Mutating an antibody Fv against stage II sporulation protein AA

The target was stage II sporulation protein AA, the anti-sigma F factor antagonist of Bacillaceae. Its site comprised a short strand and neighbouring helices, mixing hydrophobic and acidic side chains. All structures and binding outcomes here were computed, and none was measured.

Target sequence: MFTYDINVESPDKATVLFSGDIDIDGTEIMAEEIPSKLHGYDKIEFNFKGVYFLDSTGIGLFMKLVEQVKEQGIEVSITNINEDVNELFELLQIPKILGEDLFQ

Starting Fv: VH: EVQLVQSGAEVKEPGSSVKVSCKASGGPFGSTLISWVRQAPGQGLEWMGVIFIFIGLANYAQKFQGRVTITADESTTTVYMELSSLRSDDTALYYCARLNLFKRGGKRFTLRLDPWGQGTLVTVSS VL: AIRMTQSPSSLSASVGDRVTITCRASQSVKRYLNWYQQKPGKAPKVLIYGASSRKSGVPSRFSGSGSGTDFTLTISRLQPEDFATYYCQQFITFELSFGGGTKVEIK

This is the structural model for those sequences.
Amino acid sequence: MFTYDINVESPDKATVLFSGDIDIDGTEIMAEEIPSKLHGYDKIEFNFKGVYFLDSTGIGLFMKLVEQVKEQGIEVSITNINEDVNELFELLQIPKILGEDLFQ
Amino acid sequence: EVQLVQSGAEVKEPGSSVKVSCKASGGPFGSTLISWVRQAPGQGLEWMGVIFIFIGLANYAQKFQGRVTITADESTTTVYMELSSLRSDDTALYYCARLNLFKRGGKRFTLRLDPWGQGTLVTVSS
Amino acid sequence: AIRMTQSPSSLSASVGDRVTITCRASQSVKRYLNWYQQKPGKAPKVLIYGASSRKSGVPSRFSGSGSGTDFTLTISRLQPEDFATYYCQQFITFELSFGGGTKVEIK
């Protein structure tokens, strides 16, 4: 049930839209498919509009994806986190770990 | 299910460091959050910090910031806790424990320390 | 860190007694509170999570209640294997914290 779409906003920006719960079932998508498609952009938005829960594995997968993209010198933003996911992220201090300025 | 086996007891001199290991088995290592908790003789439980194994990043309780380092080795599925500048009041039983996060009906979650390792006694001689 | 205050620090009771242990948080922790049991020489184990949910395998004589700042753990009919130390623990903030513990001893 976990899926994603990549919307190219401009030649230098894309949005990755997540849908469904992020857990171990998303490993191949998060570790291989998405990174393979995020070359040549200056900016990436990770959009959580369709995400209602992440477990420990899902959090780890997403955090690793963000760091991989940042290591390429790409500007990252994280958007549309709902109240339930935000409570989880605040509990585990995810914005402090990844960078508060990424969360919009 | 997940099992945590810790290294053996240690006797240390004041001013030295100790590095305690915690080997995880029976589950995906990278998805595991491991906390360290200590218990001085006759005292209660004191949380020290947690590591997010998948990304290799750790956060610490304010009391231990600057003296504790928690690391992970994915190839051996082992987490380490190193405490430096030891003093006599660091004598304690040191536990690793999985910080377990899972979904409860709807969009709710729960978080608990389960399971625990067997504990490692660190004695700092005076 | 959020301060967790348990009372009493120890108590003596007989097999069959009803035992009540309290835990007070310095600020609201909602229902983000766990109870652990620790027997001598053993690691703690989870009894109650989320204030009132029993972990699988925990006998029904253990119950948890409360929300906000005030919580209780109740043992309705104390058994010989229940003589142990009990800890509350909040998880509303990243920096987890435990209560000071309540030692339940045989009278």
């Amino acid at each position: 049930m976990f899926t994603y779409d990549i919307n190219v906003e401009s030649p230098d920006k894309a949005t990755v839209l997540f849908s469904g719960d992020i857990d171990i079932d998303g490993t191949e998508i998060m570790a291989e498919e998405i990174p393979s498609k995020l070359h040549g952009y200056d900016k990436i938005e990770f959009n959580f509009k369709g995400v209602y829960f992440l477990d420990s594995t899902g959090i780890g997968l997403f955090m690793k994806l963000v760091e991989q993209v940042k290591e390429q010198g790409i500007e990252v933003s994280i958007t549309n986190i709902n109240e339930d996911v935000n409570e989880l992220f605040e509990l585990l201090q995810i914005p402090k770990i990844l960078g508060e300025d990424l969360f919009q | 299910e997940v099992q945590l086996v810790q290294s053996g007891a240690e006797v240390k001199e004041p001013g030295s460091s100790v590095k305690v290991s915690c080997k995880a088995s029976g589950g995906p290592f990278g998805s595991t959050l491991i906390s360290w908790v200590r218990q001085a003789p006759g005292q209660g439980l004191e949380w020290m910090g947690v590591i997010f194994i998948f990304i290799g990043l750790a956060n610490y309780a304010q009391k231990f910031q600057g003296r504790v380092t928690i690391t992970a080795d994915e190839s051996t599925t082992t987490v380490y806790m190193e405490l430096s500048s030891l003093r006599s009041d660091d004598t304690a039983l040191y536990y690793c424990a999985r910080l377990n996060l899972f979904k409860r009906g709807g969009k709710r979650f729960t978080l608990r320390l389960d399971p625990w390792g067997q504990g490692t006694l660190v004695t700092v001689s005076s | 860190a959020i301060r967790m205050t348990q009372s009493p620090s120890s108590l003596s009771a007989s097999v069959g007694d009803r035992v009540t242990i309290t835990c007070r948080a310095s600020q609201s922790v909602k229902r983000y509170l766990n109870w652990y049991q620790q027997k001598p020489g053993k690691a703690p184990k989870v009894l109650i999570y989320g204030a009132s949910s029993r972990k699988s395998g925990v006998p029904s004589r253990f119950s948890g209640s409360g929300s906000g700042t005030d919580f209780t753990l109740t043992i309705s009919r104390l058994q010989p294997e229940d003589f142990a130390t009990y800890y509350c623990q909040q998880f509303i903030t990243f920096e987890l914290s435990f209560g000071g513990g309540t030692k339940v001893e045989i009278k």

Numbering runs sequentially along each chain, and residues not marked heavy or light belong to the target. Each round mutated the baseline, the best design so far, and was compared with it.

With heavy S31L/F54S/I55W installed, the Fv was predicted to be an equivalent binder. Heavy Ser54 gave up the phenylalanine's contacts with Gly60 and Lys64, while heavy Trp55 added Ile97 and heavy Leu31 traded Thr57 for Ser56 and Ile59. Losses and gains may have cancelled.

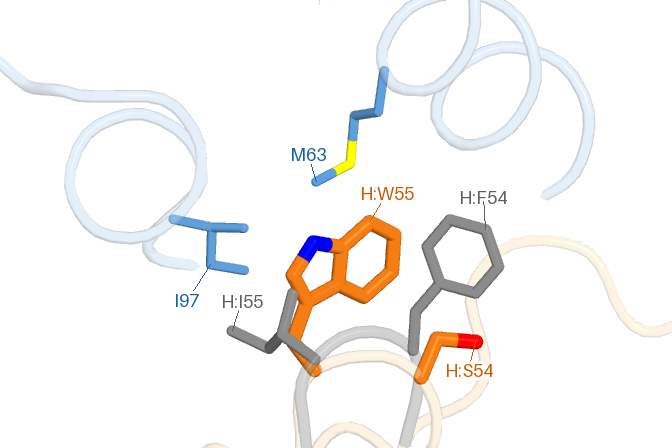
Heavy I55W/F54S near Met63 and Ile97, with old side chains gray, new ones orange and target residues blue. These views use one predicted model apiece and draw its polar contacts as dashes; a bond that most other predictions lack is treated as absent in the text.

Carrying heavy S31N/L99P and light Y32G, the Fv was expected to bind as before. Heavy Asn31 let go of Thr57 and light Gly32 of Glu87, while heavy Pro99 stayed peripheral. Heavy Thr32 gained a hydrogen bond to the Ser56 backbone, perhaps compensating.

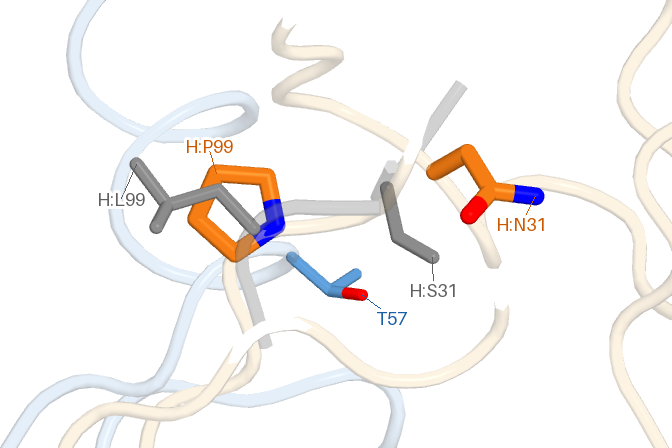
Heavy S31N/L99P near Thr57.

The light Y32F variant was modelled to bind about as well. The ring still rested against Glu87, so the hydrogen bond lost with its hydroxyl apparently mattered little.

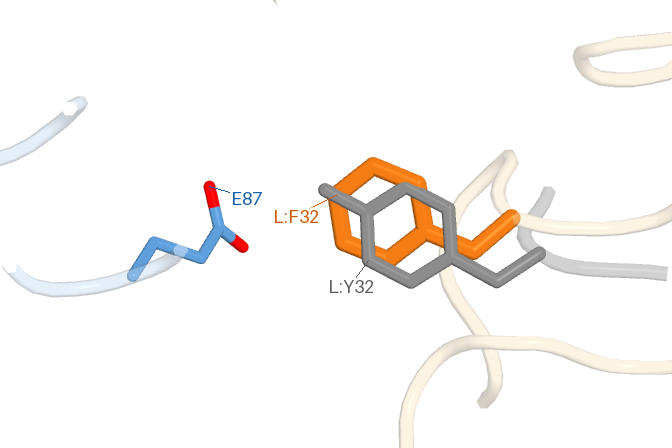
Light Y32F beside Glu87.

With heavy S31H/L101S and light F91W, the predicted complex seemed more loosely bound. Heavy His31 reached Leu61 and light Trp91 met Leu91, but heavy Ser101, in CDR-H3, lost the leucine's contact with Leu88. Giving up that hydrophobic contact may have outweighed the serine's new hydrogen bond to Ser56.

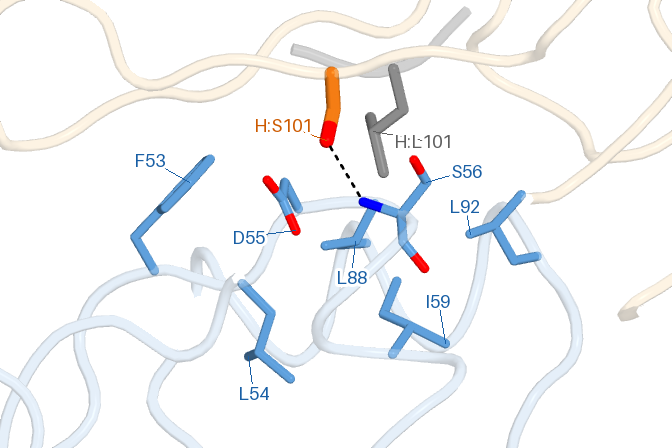
Heavy L101S near Asp55, Ser56 and Leu88.

The computed call for heavy K103Y was a large gain. The lysine, in CDR-H3, had formed a salt bridge with Asp21 and touched Phe53. The tyrosine instead lay against Leu54, Asp84 and Val85, hydrogen-bonded to Asn82 and paired its backbone with that of Leu54. Heavy Leu101 also gained a backbone bond to Ser56 and contact with Leu92. The ring probably anchored the loop between strand and helix, and this variant became the baseline.

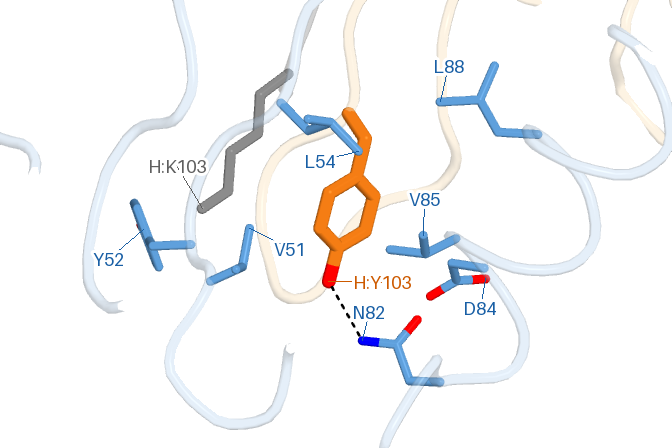
Heavy K103Y among Leu54, Asn82, Asp84 and Val85.

Once heavy G105P was installed, the model indicated an inferior binder. The glycine, further along CDR-H3, had made a backbone hydrogen bond with Tyr52, whereas proline merely touched that residue. Proline lacks an amide hydrogen and restricts the backbone, either of which could explain the loss.

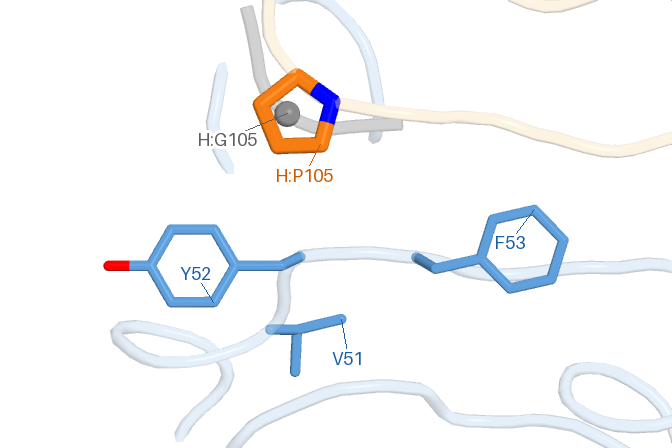
Heavy G105P beside Tyr52.

Given heavy L101H, the Fv was predicted to bind far less readily. Histidine kept the contacts with Ser56, Leu88 and Leu92, so lost contacts at this position were not the explanation. A flat, polar ring presumably suited the two target leucines poorly.

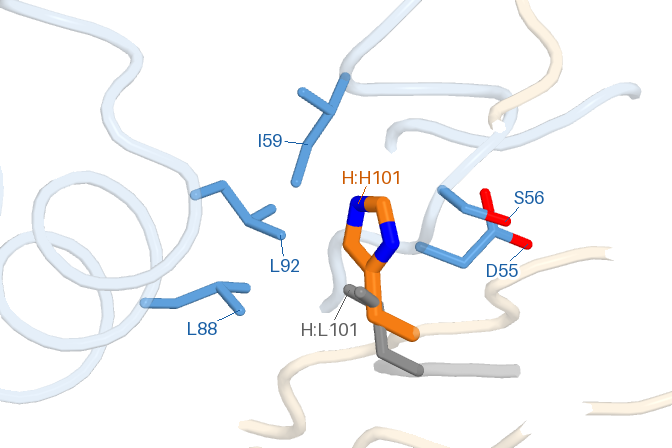
Heavy L101H near Ser56, Leu88 and Leu92.

The variant with heavy Y103K and light K30Y/I92V was expected to bind much worse. Heavy Lys103 returned to Asp21, abandoning the tyrosine's contacts, and light Tyr30 lost the salt bridge to Glu87. Light Val92 remained marginal. Undoing the earlier gain was probably much of the cost.

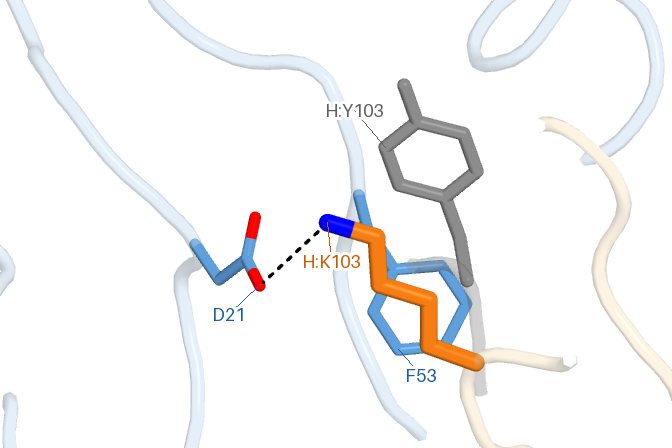
Heavy Y103K near Asp21 and Phe53.

With heavy F54H/L101I and light F94L, the modelled complex seemed more tightly bound. Heavy Ile101 kept Leu88 and Leu92, reached Ile59 and hydrogen-bonded further with Ser56, suggesting that its branched shape fitted this hydrophobic patch. Heavy His54 exchanged Gly60 and Leu61 for Met63 while keeping Lys64, and light Leu94 added Leu91 to its Gln93 contact. No single mutation could be credited, and all three entered the baseline.

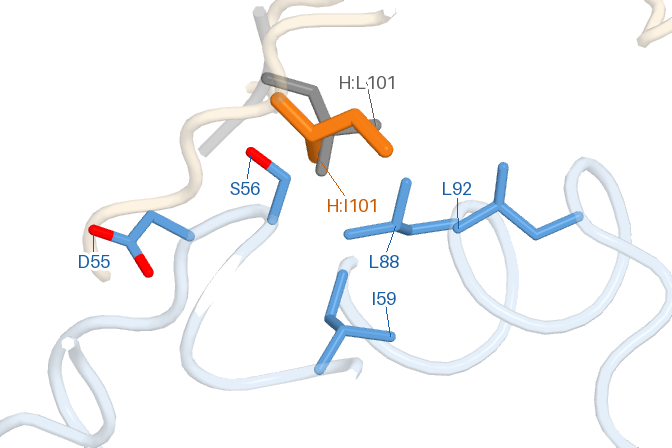
Heavy L101I among Ser56, Ile59, Leu88 and Leu92.

The prediction for heavy L57F was no change. Both side chains, in CDR-H2, leaned on Ile97, and the larger ring found no additional partner.

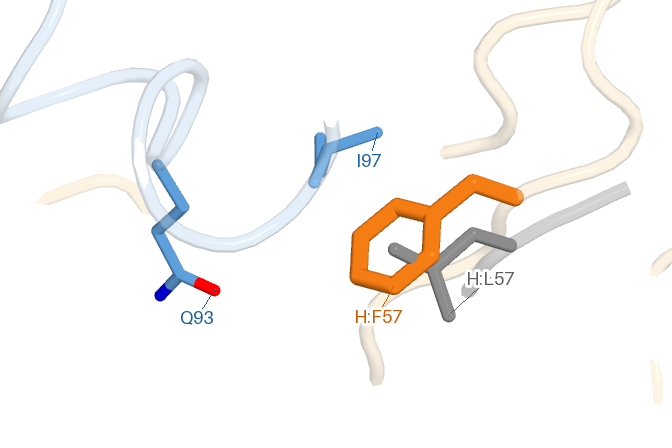
Heavy L57F near Gln93 and Ile97.

With heavy G105P and light K30R/T93S in place, the Fv was computed to be a far inferior binder. Light Arg30 preserved the Glu87 salt bridge and light Ser93 stayed peripheral, but proline again removed the backbone bond to Tyr52. New salt bridges from heavy Arg108 to Asp84 and Glu87 did not make up the difference.

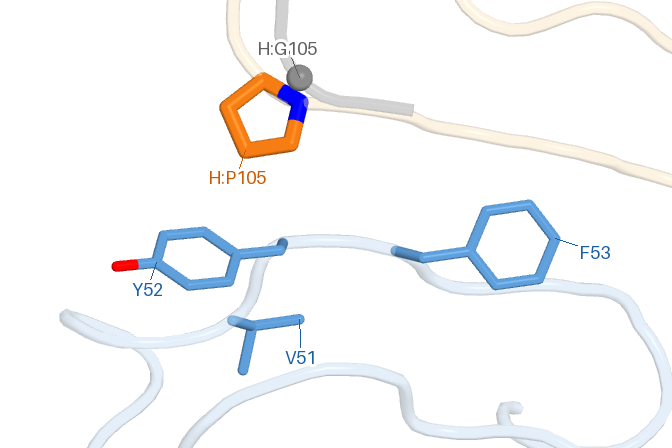
Heavy G105P near Tyr52 and Phe53.

Bearing heavy S31T/I101L and light T93R, the Fv was modelled to bind far less readily. Heavy Thr31 lost Thr57 and Gly60, and heavy Leu101 no longer reached Ile59, although light Arg93 gained a backbone bond with Leu91. Heavy Pro28, Phe52 and His54 also shed contacts, so the damage may have been distributed.

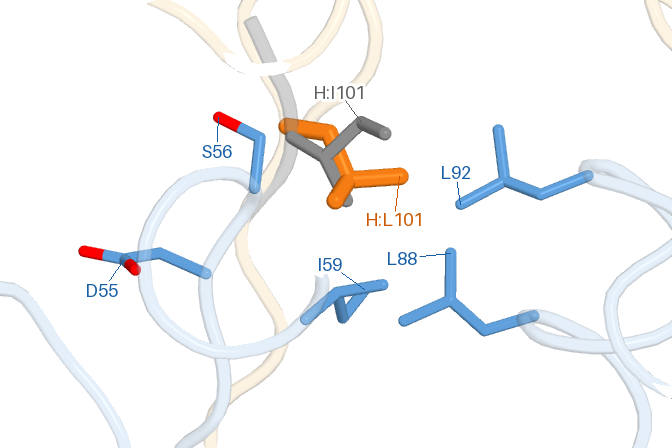
Heavy I101L near Ser56, Ile59 and Leu88.

The heavy P28I/L99V/G105P variant was predicted to bind worse. Heavy Ile28 kept Ile24 but swapped Thr57 for Thr27, and heavy Val99 gained a hydrogen bond to Ser56. Heavy Pro105 once more lacked the Tyr52 backbone bond, a likely cause given its effect alone.

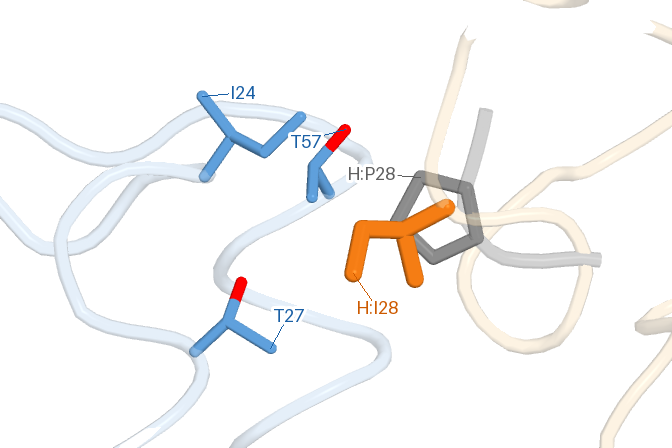
Heavy P28I near Ile24, Thr27 and Thr57.

With heavy H54I/I101R and light T93Y, the computed complex seemed much more loosely bound. Heavy Arg101 formed a salt bridge with Asp55 but left Ser56, Ile59, Leu88 and Leu92, and the pose shifted. Heavy Ile54 and light Tyr93 found new contacts, which apparently could not offset vacating the hydrophobic patch.

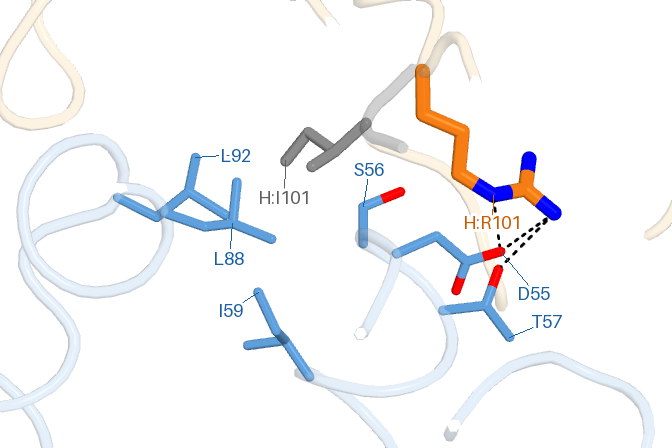
Heavy I101R near Asp55, Ser56 and Leu88.

The modelled call for heavy Y103D was a large loss. Aspartate held no lasting contact where tyrosine had joined Leu54, Asn82, Asp84 and Val85, and heavy Ile101 lost its backbone pairing with Ser56. A short, negative side chain probably could neither fill this space nor tolerate Asp84.

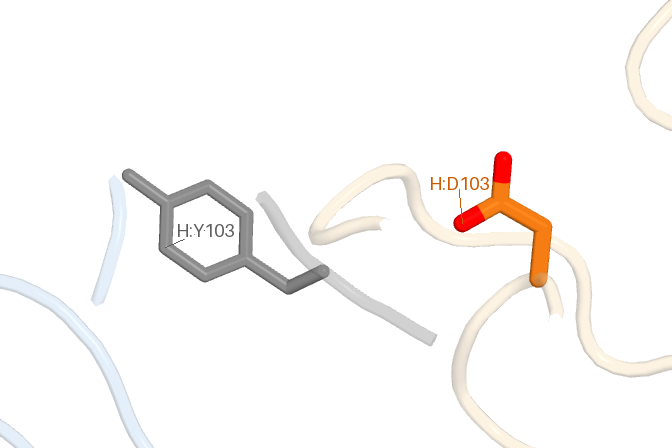
Heavy Y103D, with no target residue close enough to draw.

With heavy F102Q/Y103N and light Y32N installed, the Fv was expected to be an inferior binder. Heavy Asn103 retained the Leu54 backbone pairing and Val85 contact but lost Asn82. Heavy Gln102 still touched Phe53, while light Asn32 released Glu87. The retained pairing may explain why the drop was milder than with aspartate.

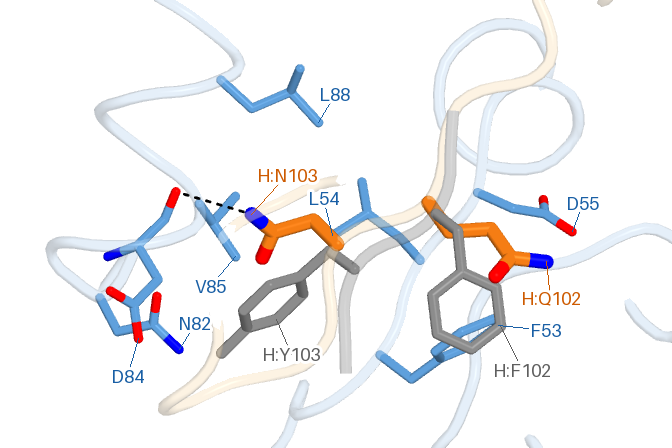
Heavy Y103N/F102Q near Phe53, Leu54, Asp84 and Val85.

Carrying light K30R, the Fv was predicted to bind as before. Arginine, in CDR-L1, made the same salt bridge with Glu87 as lysine, suggesting that either positive side chain served.

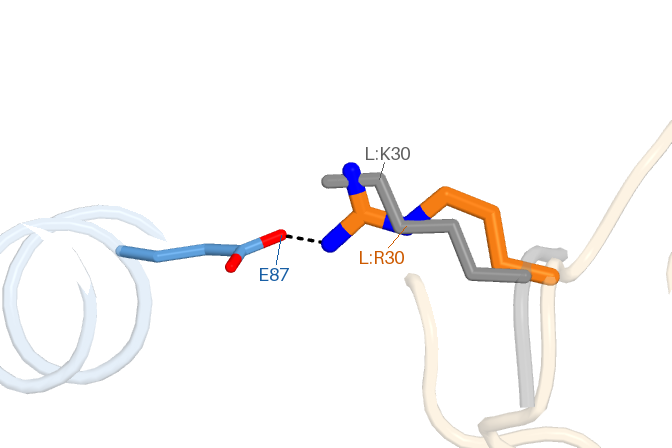
Light K30R beside Glu87.

The variant with heavy Y103E/F109Y and light L94I was computed to bind much worse. Heavy Glu103 touched only Phe53, and the backbone pairings with Leu54 and Ser56 disappeared. Heavy Tyr109 bonded to the Tyr52 backbone but left Glu87 and Leu91, while light Ile94 traded Leu91 for Leu92. The resemblance to Y103D pointed to the acidic replacement, though it was not isolated.

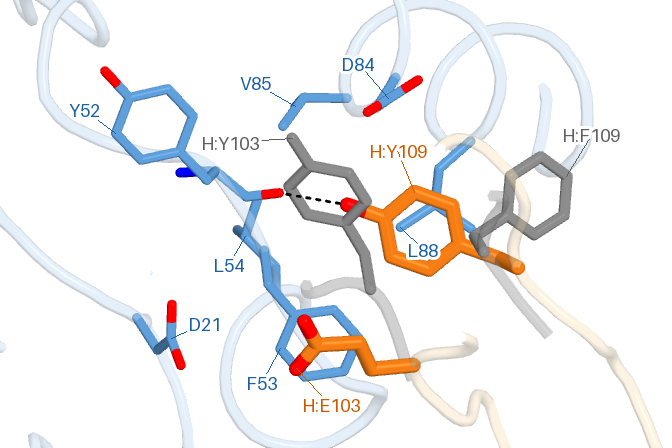
Heavy F109Y/Y103E near Tyr52, Phe53, Asp84 and Leu88.

The best design overall carried heavy F54H/L101I/K103Y and light F94L. It was predicted to bind far better than the starting Fv, with a confidently modelled interface.

Final Fv: VH: EVQLVQSGAEVKEPGSSVKVSCKASGGPFGSTLISWVRQAPGQGLEWMGVIFIHIGLANYAQKFQGRVTITADESTTTVYMELSSLRSDDTALYYCARLNIFYRGGKRFTLRLDPWGQGTLVTVSS VL: AIRMTQSPSSLSASVGDRVTITCRASQSVKRYLNWYQQKPGKAPKVLIYGASSRKSGVPSRFSGSGSGTDFTLTISRLQPEDFATYYCQQFITLELSFGGGTKVEIK

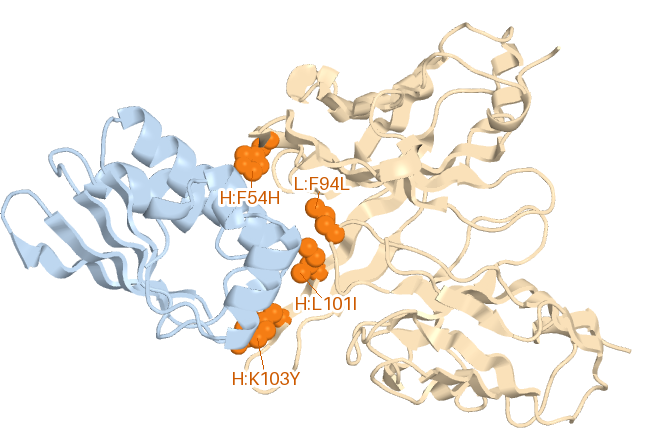
The final complex, with the target pale blue, the binder pale orange and the mutated side chains as orange spheres.

For this target, the predictions favored a CDR-H3 whose backbone bonded to Tyr52, Leu54 and Ser56. They favored tyrosine at heavy 103, fitted against Leu54, Asn82, Asp84 and Val85, and glycine at heavy 105. Heavy 101 called for an aliphatic side chain against Ile59, Leu88 and Leu92, with isoleucine in the best combination.

Around that core, heavy Phe52 covered Met63, Leu92 and Ile97, heavy His54 met Met63 and Lys64, and heavy Phe109 and light Leu94 touched Leu91, though their separate contributions were not established. The edges were more permissive, accepting lysine or arginine at light 30, tyrosine or phenylalanine at light 32, and leucine or phenylalanine at heavy 57. The predictions disfavored charged residues at heavy 103, polar or charged ones at heavy 101 and proline at heavy 105, and salt bridges appeared to be poor substitutes for a close fit and backbone pairing in this loop.